The target is a MipA/OmpV family protein.

Target sequence: MTRPPPSPLRRLALAAALVLSAAGPALGQTEAAPPARAQERLPLLEMGILGGGGYVPDYPGAAQSRLRGIVSPSITYRGELLRADEFGARLRAWRDGGVEFSFSASGSFPVSSRENRAREGMPDLDWMGEIGPTLRITLWRDPAAPRRVMLETPVRAVFSTDLSNMRFRGWVFNPDIAWEQRDLLIPRSRFRIGLGVVLANERFMDYFYGVAPEFARPDRPAYRARGGYLGTRLQFSYRVPVTEHLSLIAGARFENFAGATNADSPLFRRDFNVSVAAGFSWTLYRSTDTVAATADPLE

Starting minibinder: MSSKSLSESNGILVLKLNDEQFEKFMELLLEIIKSGETIHVSIVLDGDDWWVFIYGFTEEVREAIEEFAEEYGVDPKEFLKLFR

Modelled complex:
Amino acid sequence: MTRPPPSPLRRLALAAALVLSAAGPALGQTEAAPPARAQERLPLLEMGILGGGGYVPDYPGAAQSRLRGIVSPSITYRGELLRADEFGARLRAWRDGGVEFSFSASGSFPVSSRENRAREGMPDLDWMGEIGPTLRITLWRDPAAPRRVMLETPVRAVFSTDLSNMRFRGWVFNPDIAWEQRDLLIPRSRFRIGLGVVLANERFMDYFYGVAPEFARPDRPAYRARGGYLGTRLQFSYRVPVTEHLSLIAGARFENFAGATNADSPLFRRDFNVSVAAGFSWTLYRSTDTVAATADPLE
Amino acid sequence: MSSKSLSESNGILVLKLNDEQFEKFMELLLEIIKSGETIHVSIVLDGDDWWVFIYGFTEEVREAIEEFAEEYGVDPKEFLKLFR
């Protein structure tokens, strides 16, 4: 009898253990943390390892999902202008009163057309990144507790790369209203749940939902996408500090595509997608320079 | 630690590996670590593909990675080339 292949989660765990071993010599020694009672200040810079995995649709509206995972060195930086963490980077260009104007950036994974049945014979979707301005508005803040309602309105240019070339893929507008709260059930935990809509221009939509004539088949007719509404997204995350150096993170995204502008595309296969992910953050270094902790629940 | 190595960055070296190749790569990675060389990696699992992003490396480490790639039939790519 042949052995079954190891589960994807076990393979990811083995990779995490080996990358943690590799990162040790590359990072300096962690300075002694201040006493726990000094948690009112946060390090300016933290460095360590992040790892995690999840099941994520191949693209919005795909019928197939796949395991995706990561193990990587990580940086958390808490500058006045620049903020960075494992999920992306943000330049806080202007702030006043509960309103922040910033620029942010993030990335995503490619999909192989061979592995996605709806896209058989078509070019693969490439690695993607997004960058653009956003306006972040605190709509309400509890004066007695670290929780708030936040409106975020990112407008992002999307680029793709096959690691040799970069191509502009259009614009995405994703206004989102969220509840943000620290200390939900567990001290120093961080919780966010947001509801938003995703709109994009024709160029973005055509990248995901277009079928060029040379790839058309009787069961996948040629299709030209239009700009408009993509879907409605409910997204949550929960981060729990389990030790001074280790946090666990979990999250999910629920997307409803009812009424999507390109619902007629042969590549638009589902009215609903669910993504789930879990991971960890292991801090190996904290700077001696610190900044004041803010009242914002997730900072 | 050499700022020269970082300022002479050859971009990010990228390998796409199957499970068997990934196991062999992790053996190489362990050998590089035991030798005292500095190497920084990010590992991404996407379905059945292991993507290894390698940065912050010396020419000696680059040569070891390129020898690995040749031995196992992997086509390394270089991404975000800077200062070339």

All structures here are computed models of binder and target together, and every binding outcome is a prediction drawn from them, not a measurement.

Problem: Give a verdict on the binder edit V44I: is predicted binding tighter, looser or the same?

Solution: About the same. Val44, on the binder's second strand, rests against target Ile70 and Phe109. The longer isoleucine keeps both and also reaches target Trp127, with no evident benefit. The starting design remains the incumbent, the best so far, on which the next round builds.

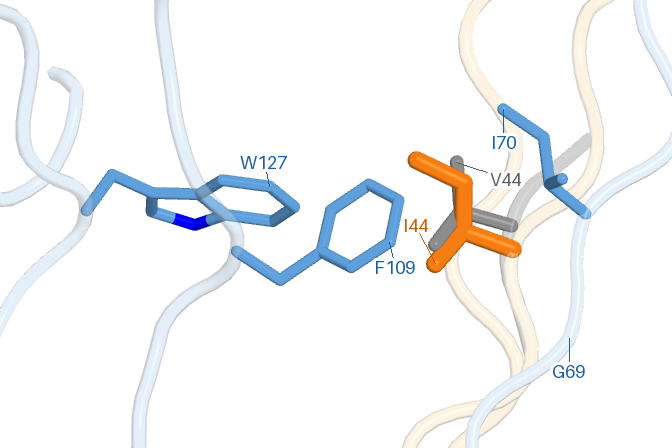
V44I beside target Ile70, Phe109 and Trp127, with the old side chain gray, the new one orange and target residues blue. Each close-up shows one of several predicted models, with close polar atoms joined by dashes; the text goes by what most predictions agree on, which may be fewer bonds.

Problem: How does K77E affect the computed favorability of binding?

Solution: It goes down. Lys77, on the binder's fourth strand, has no lasting target contact, whereas glutamate lies against target Leu163. Placing a charge by a hydrophobic side chain may be costly, even though binder Met26 and Trp50 gain contacts with target Ala15 and Leu12, respectively. The edit is dropped.

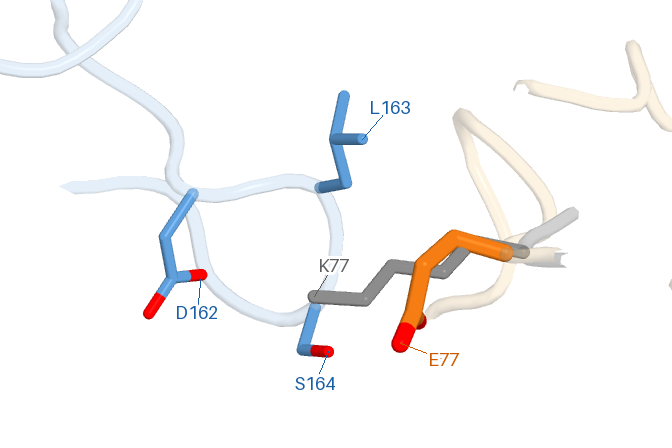
K77E with target Asp162, Leu163 and Ser164.

Problem: What is the predicted binding outcome of V41P?

Solution: An improvement. Valine and proline at this second-strand position both just graze target Val19, Val71, Ser72 and Pro73, so local contacts do not explain it. In the binder's first helix, however, Phe22 now meets target Arg11, Glu23 forms a salt bridge with that arginine, and Met26 reaches target Ala15. Proline restricts the backbone, which perhaps seats the helix better. V41P is carried forward.

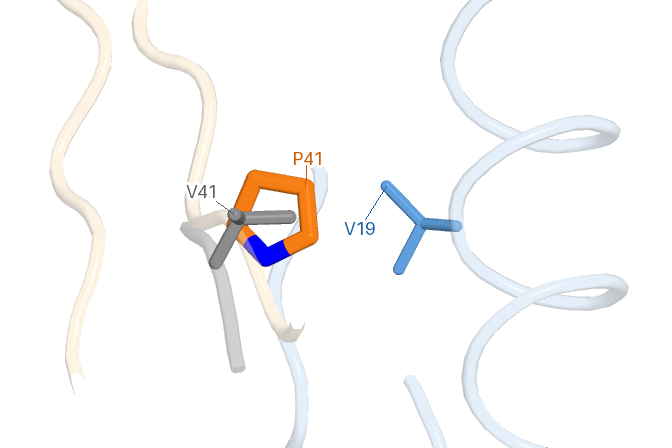
V41P near target Val19.

Problem: Does D19Y make this design a weaker binder in the models?

Solution: Yes, far weaker. Asp19, in the binder's first helix, lies against target Arg11 and forms a salt bridge with it. The bulky, neutral tyrosine finds no stable partner. Binder Phe22 and Glu23 also lose Arg11, and binder Val44 loses a contact it now has with target Trp127, suggesting that the charge pair helps position the whole binder. Asp19 stays.

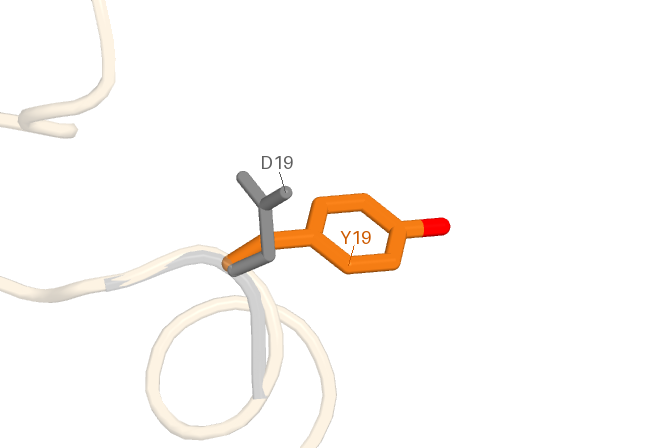
D19Y, with the old binder overlaid on the new pose and no target residue near enough to draw.

Problem: Does D48V leave predicted binding unchanged?

Solution: No, it goes up. Asp48, in a binder loop, sits near target Glu115, another negative charge. Valine instead nestles against target Arg66, Ser112 and Glu115. Relief of repulsion and added packing probably outweigh the loss of binder Asp46's salt bridge to target Arg68. Binder Met26 also gains contact with target Arg11. D48V joins the incumbent.

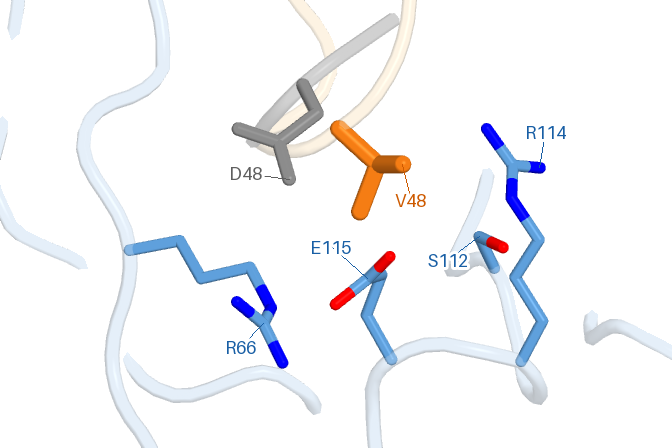
D48V among target Arg66, Ser112, Arg114 and Glu115.

Problem: For predicted binding, is the H40L/L45Y variant an upgrade or a downgrade?

Solution: An upgrade. Both edits lie on the binder's second strand. His40 touches target Ala26, while its leucine replacement meets target Pro73. Tyr45 keeps Leu45's contact with target Leu67 and its backbone hydrogen bond to target Gly69, but trades target Leu12 for Pro8. Binder Ile43 loses target Ala15. Proline rings suit aliphatic and aromatic partners, which may explain the gain, though neither edit can be credited alone. Both are kept.

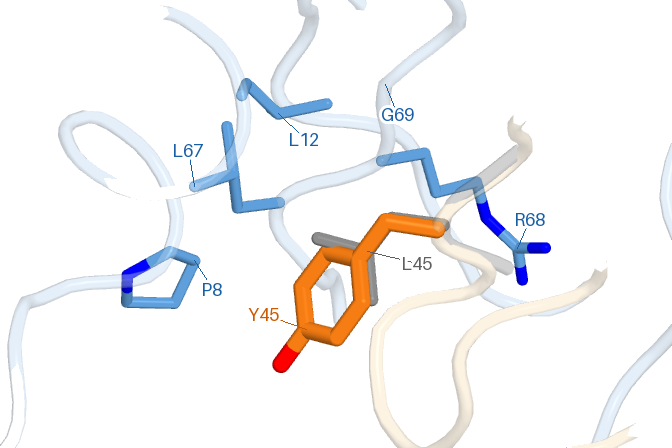
L45Y with target Pro8, Leu12, Leu67 and Gly69.

Problem: Is modeled binding tighter, looser or the same with L82Q?

Solution: Much the same. Leu82, in a binder loop, makes no persistent target contact, and glutamine only brushes target Ser164. The position seems peripheral, and the incumbent stands.

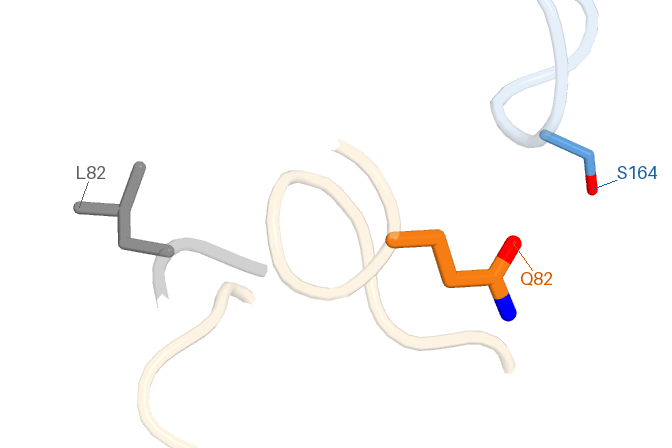
L82Q near target Ser164, with the old binder overlaid on the new pose.

Problem: How does the predicted favorability of binding respond to E23D/I43V?

Solution: It is essentially unaffected. Both binder side chains shorten but keep their character. Asp23 preserves the salt bridge to target Arg11, and Val43 preserves the backbone hydrogen bond to target Val71 while adding contact with target Ala15. Neither edit is retained.

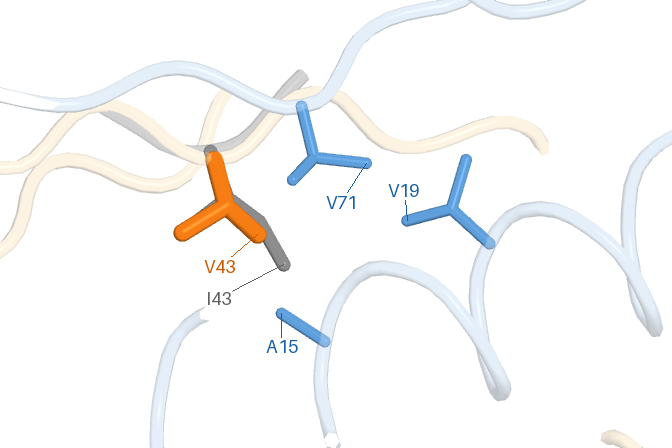
I43V with target Ala15, Val19 and Val71.

Problem: What binding outcome is computed for L30F/I43V?

Solution: No meaningful shift. In the binder's first helix, Phe30 leans on target Leu18 as Leu30 does. Binder Val43 again adds target Ala15 and keeps the bond to target Val71. These look like equivalent hydrophobic replacements, and the round leaves the incumbent in place.

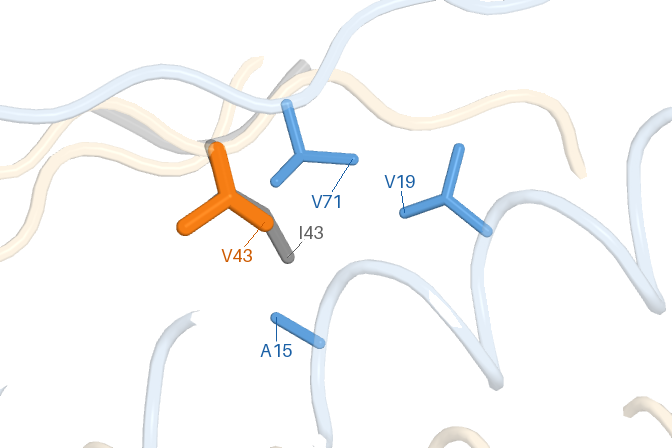
I43V, from the L30F/I43V variant, beside target Ala15, Val19 and Val71.

Problem: Is L30F alone expected to make a weaker binder?

Solution: No, predicted binding is about unchanged. Either side chain meets target Leu18, so the ring apparently adds little. Binder Gly47 loses its backbone hydrogen bond to target Leu67 without a clear penalty. Leu30 stays.

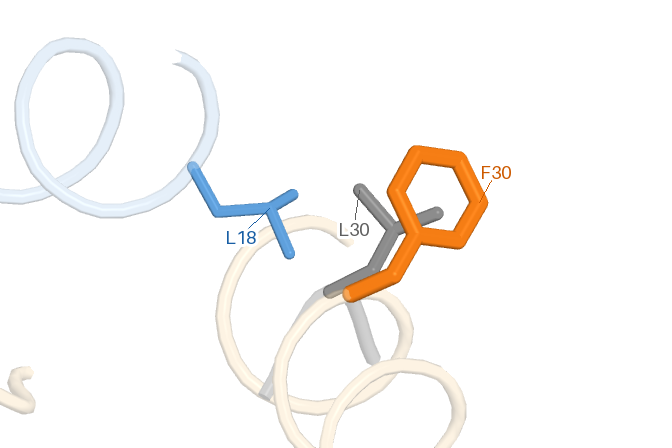
L30F beside target Leu18.

Problem: Does G56V leave modeled binding unchanged?

Solution: Yes, roughly unchanged. Neither glycine nor valine at this binder loop position steadily engages the target. Binder Ile43 gains target Ala15 and Val19, and binder Tyr55 gains target Pro73, a reminder that extra contacts need not improve a prediction. The edit is set aside.

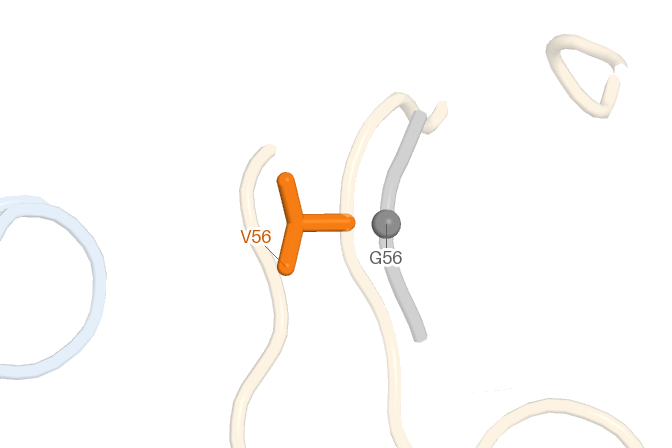
G56V, with no target residue close enough to show.

Problem: Is G11A an upgrade or a downgrade for predicted binding?

Solution: Neither; a sideways move. Binder Gly11 sits in a loop with no regular target partner, and alanine finds none either. Elsewhere, binder Tyr55 picks up target Pro73, while binder Gly47 loses its backbone bond to target Leu67. The incumbent holds.

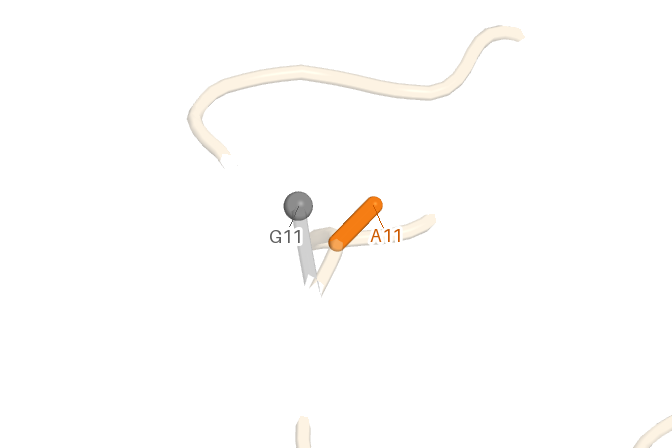
G11A, with no target residue within drawing range.

Problem: Give a verdict on F79L: tighter, looser or the same computed binding?

Solution: About the same. Phe79, on the binder's fourth strand, touches target Leu163, and so does leucine, suggesting that the contact needs no aromatic ring. The backbone bond between binder Gly47 and target Leu67 is again lost. Phe79 is kept.

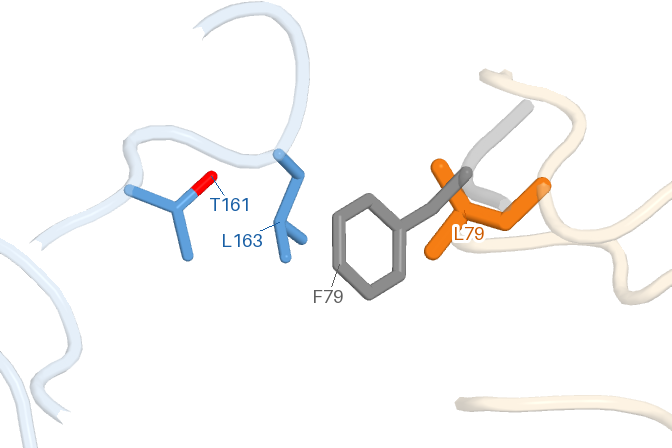
F79L with target Thr161 and Leu163.

Problem: How is the modeled thermodynamic favorability of binding affected by E23D/L82Q?

Solution: It hardly moves. Binder Asp23 maintains glutamate's salt bridge to target Arg11, Gln82 skims target Ser164 where leucine has no steady partner, and Ile43 regains target Ala15. As in earlier rounds, both edits appear tolerated, but neither is adopted.

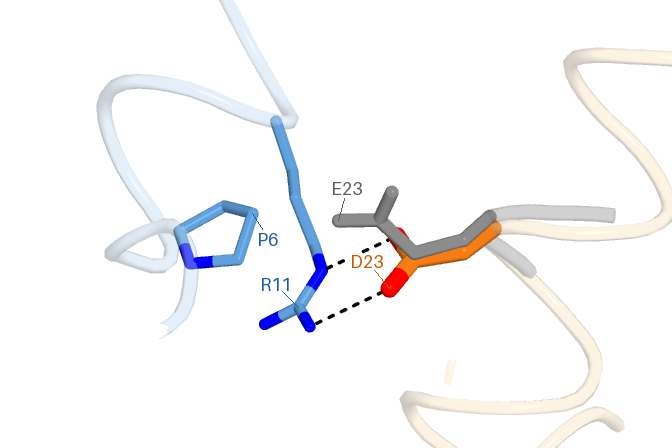
E23D with target Pro6 and Arg11.

The best design carries H40L/V41P/L45Y/D48V. It is predicted to bind far better than the start, with a confidently modeled interface.

Final sequence: MSSKSLSESNGILVLKLNDEQFEKFMELLLEIIKSGETILPSIVYDGVDWWVFIYGFTEEVREAIEEFAEEYGVDPKEFLKLFR

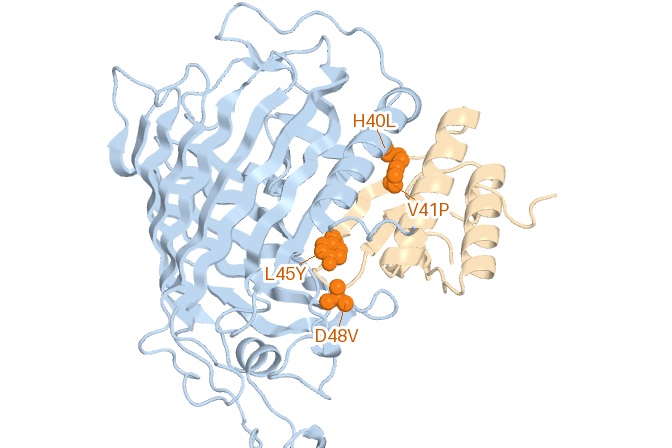
The final complex, with the target pale blue, the binder pale orange and the H40L/V41P/L45Y/D48V side chains as orange spheres.

The predictions favor a binder whose second strand pairs with the target's backbone, through binder positions 43 and 45 to target Val71 and Gly69. Along that strand they favor proline at 41 and the combination of leucine at 40 with tyrosine at 45, while valine or isoleucine serves at 43 and 44. The binder's first helix does well with acidic residues facing target Arg11, namely Asp19 and either acid at 23, and with hydrophobic residues at 26, 29, 30 and 33 around target Leu18. Binder Trp51 and Phe53 cover target Trp127, and phenylalanine or leucine at binder position 79 suits target Leu163.

At binder position 48, the models prefer nonpolar valine to an acid beside target Glu115. They also disfavor glutamate at binder position 77 and, most sharply, trading binder Asp19 and its salt bridge for a tyrosine.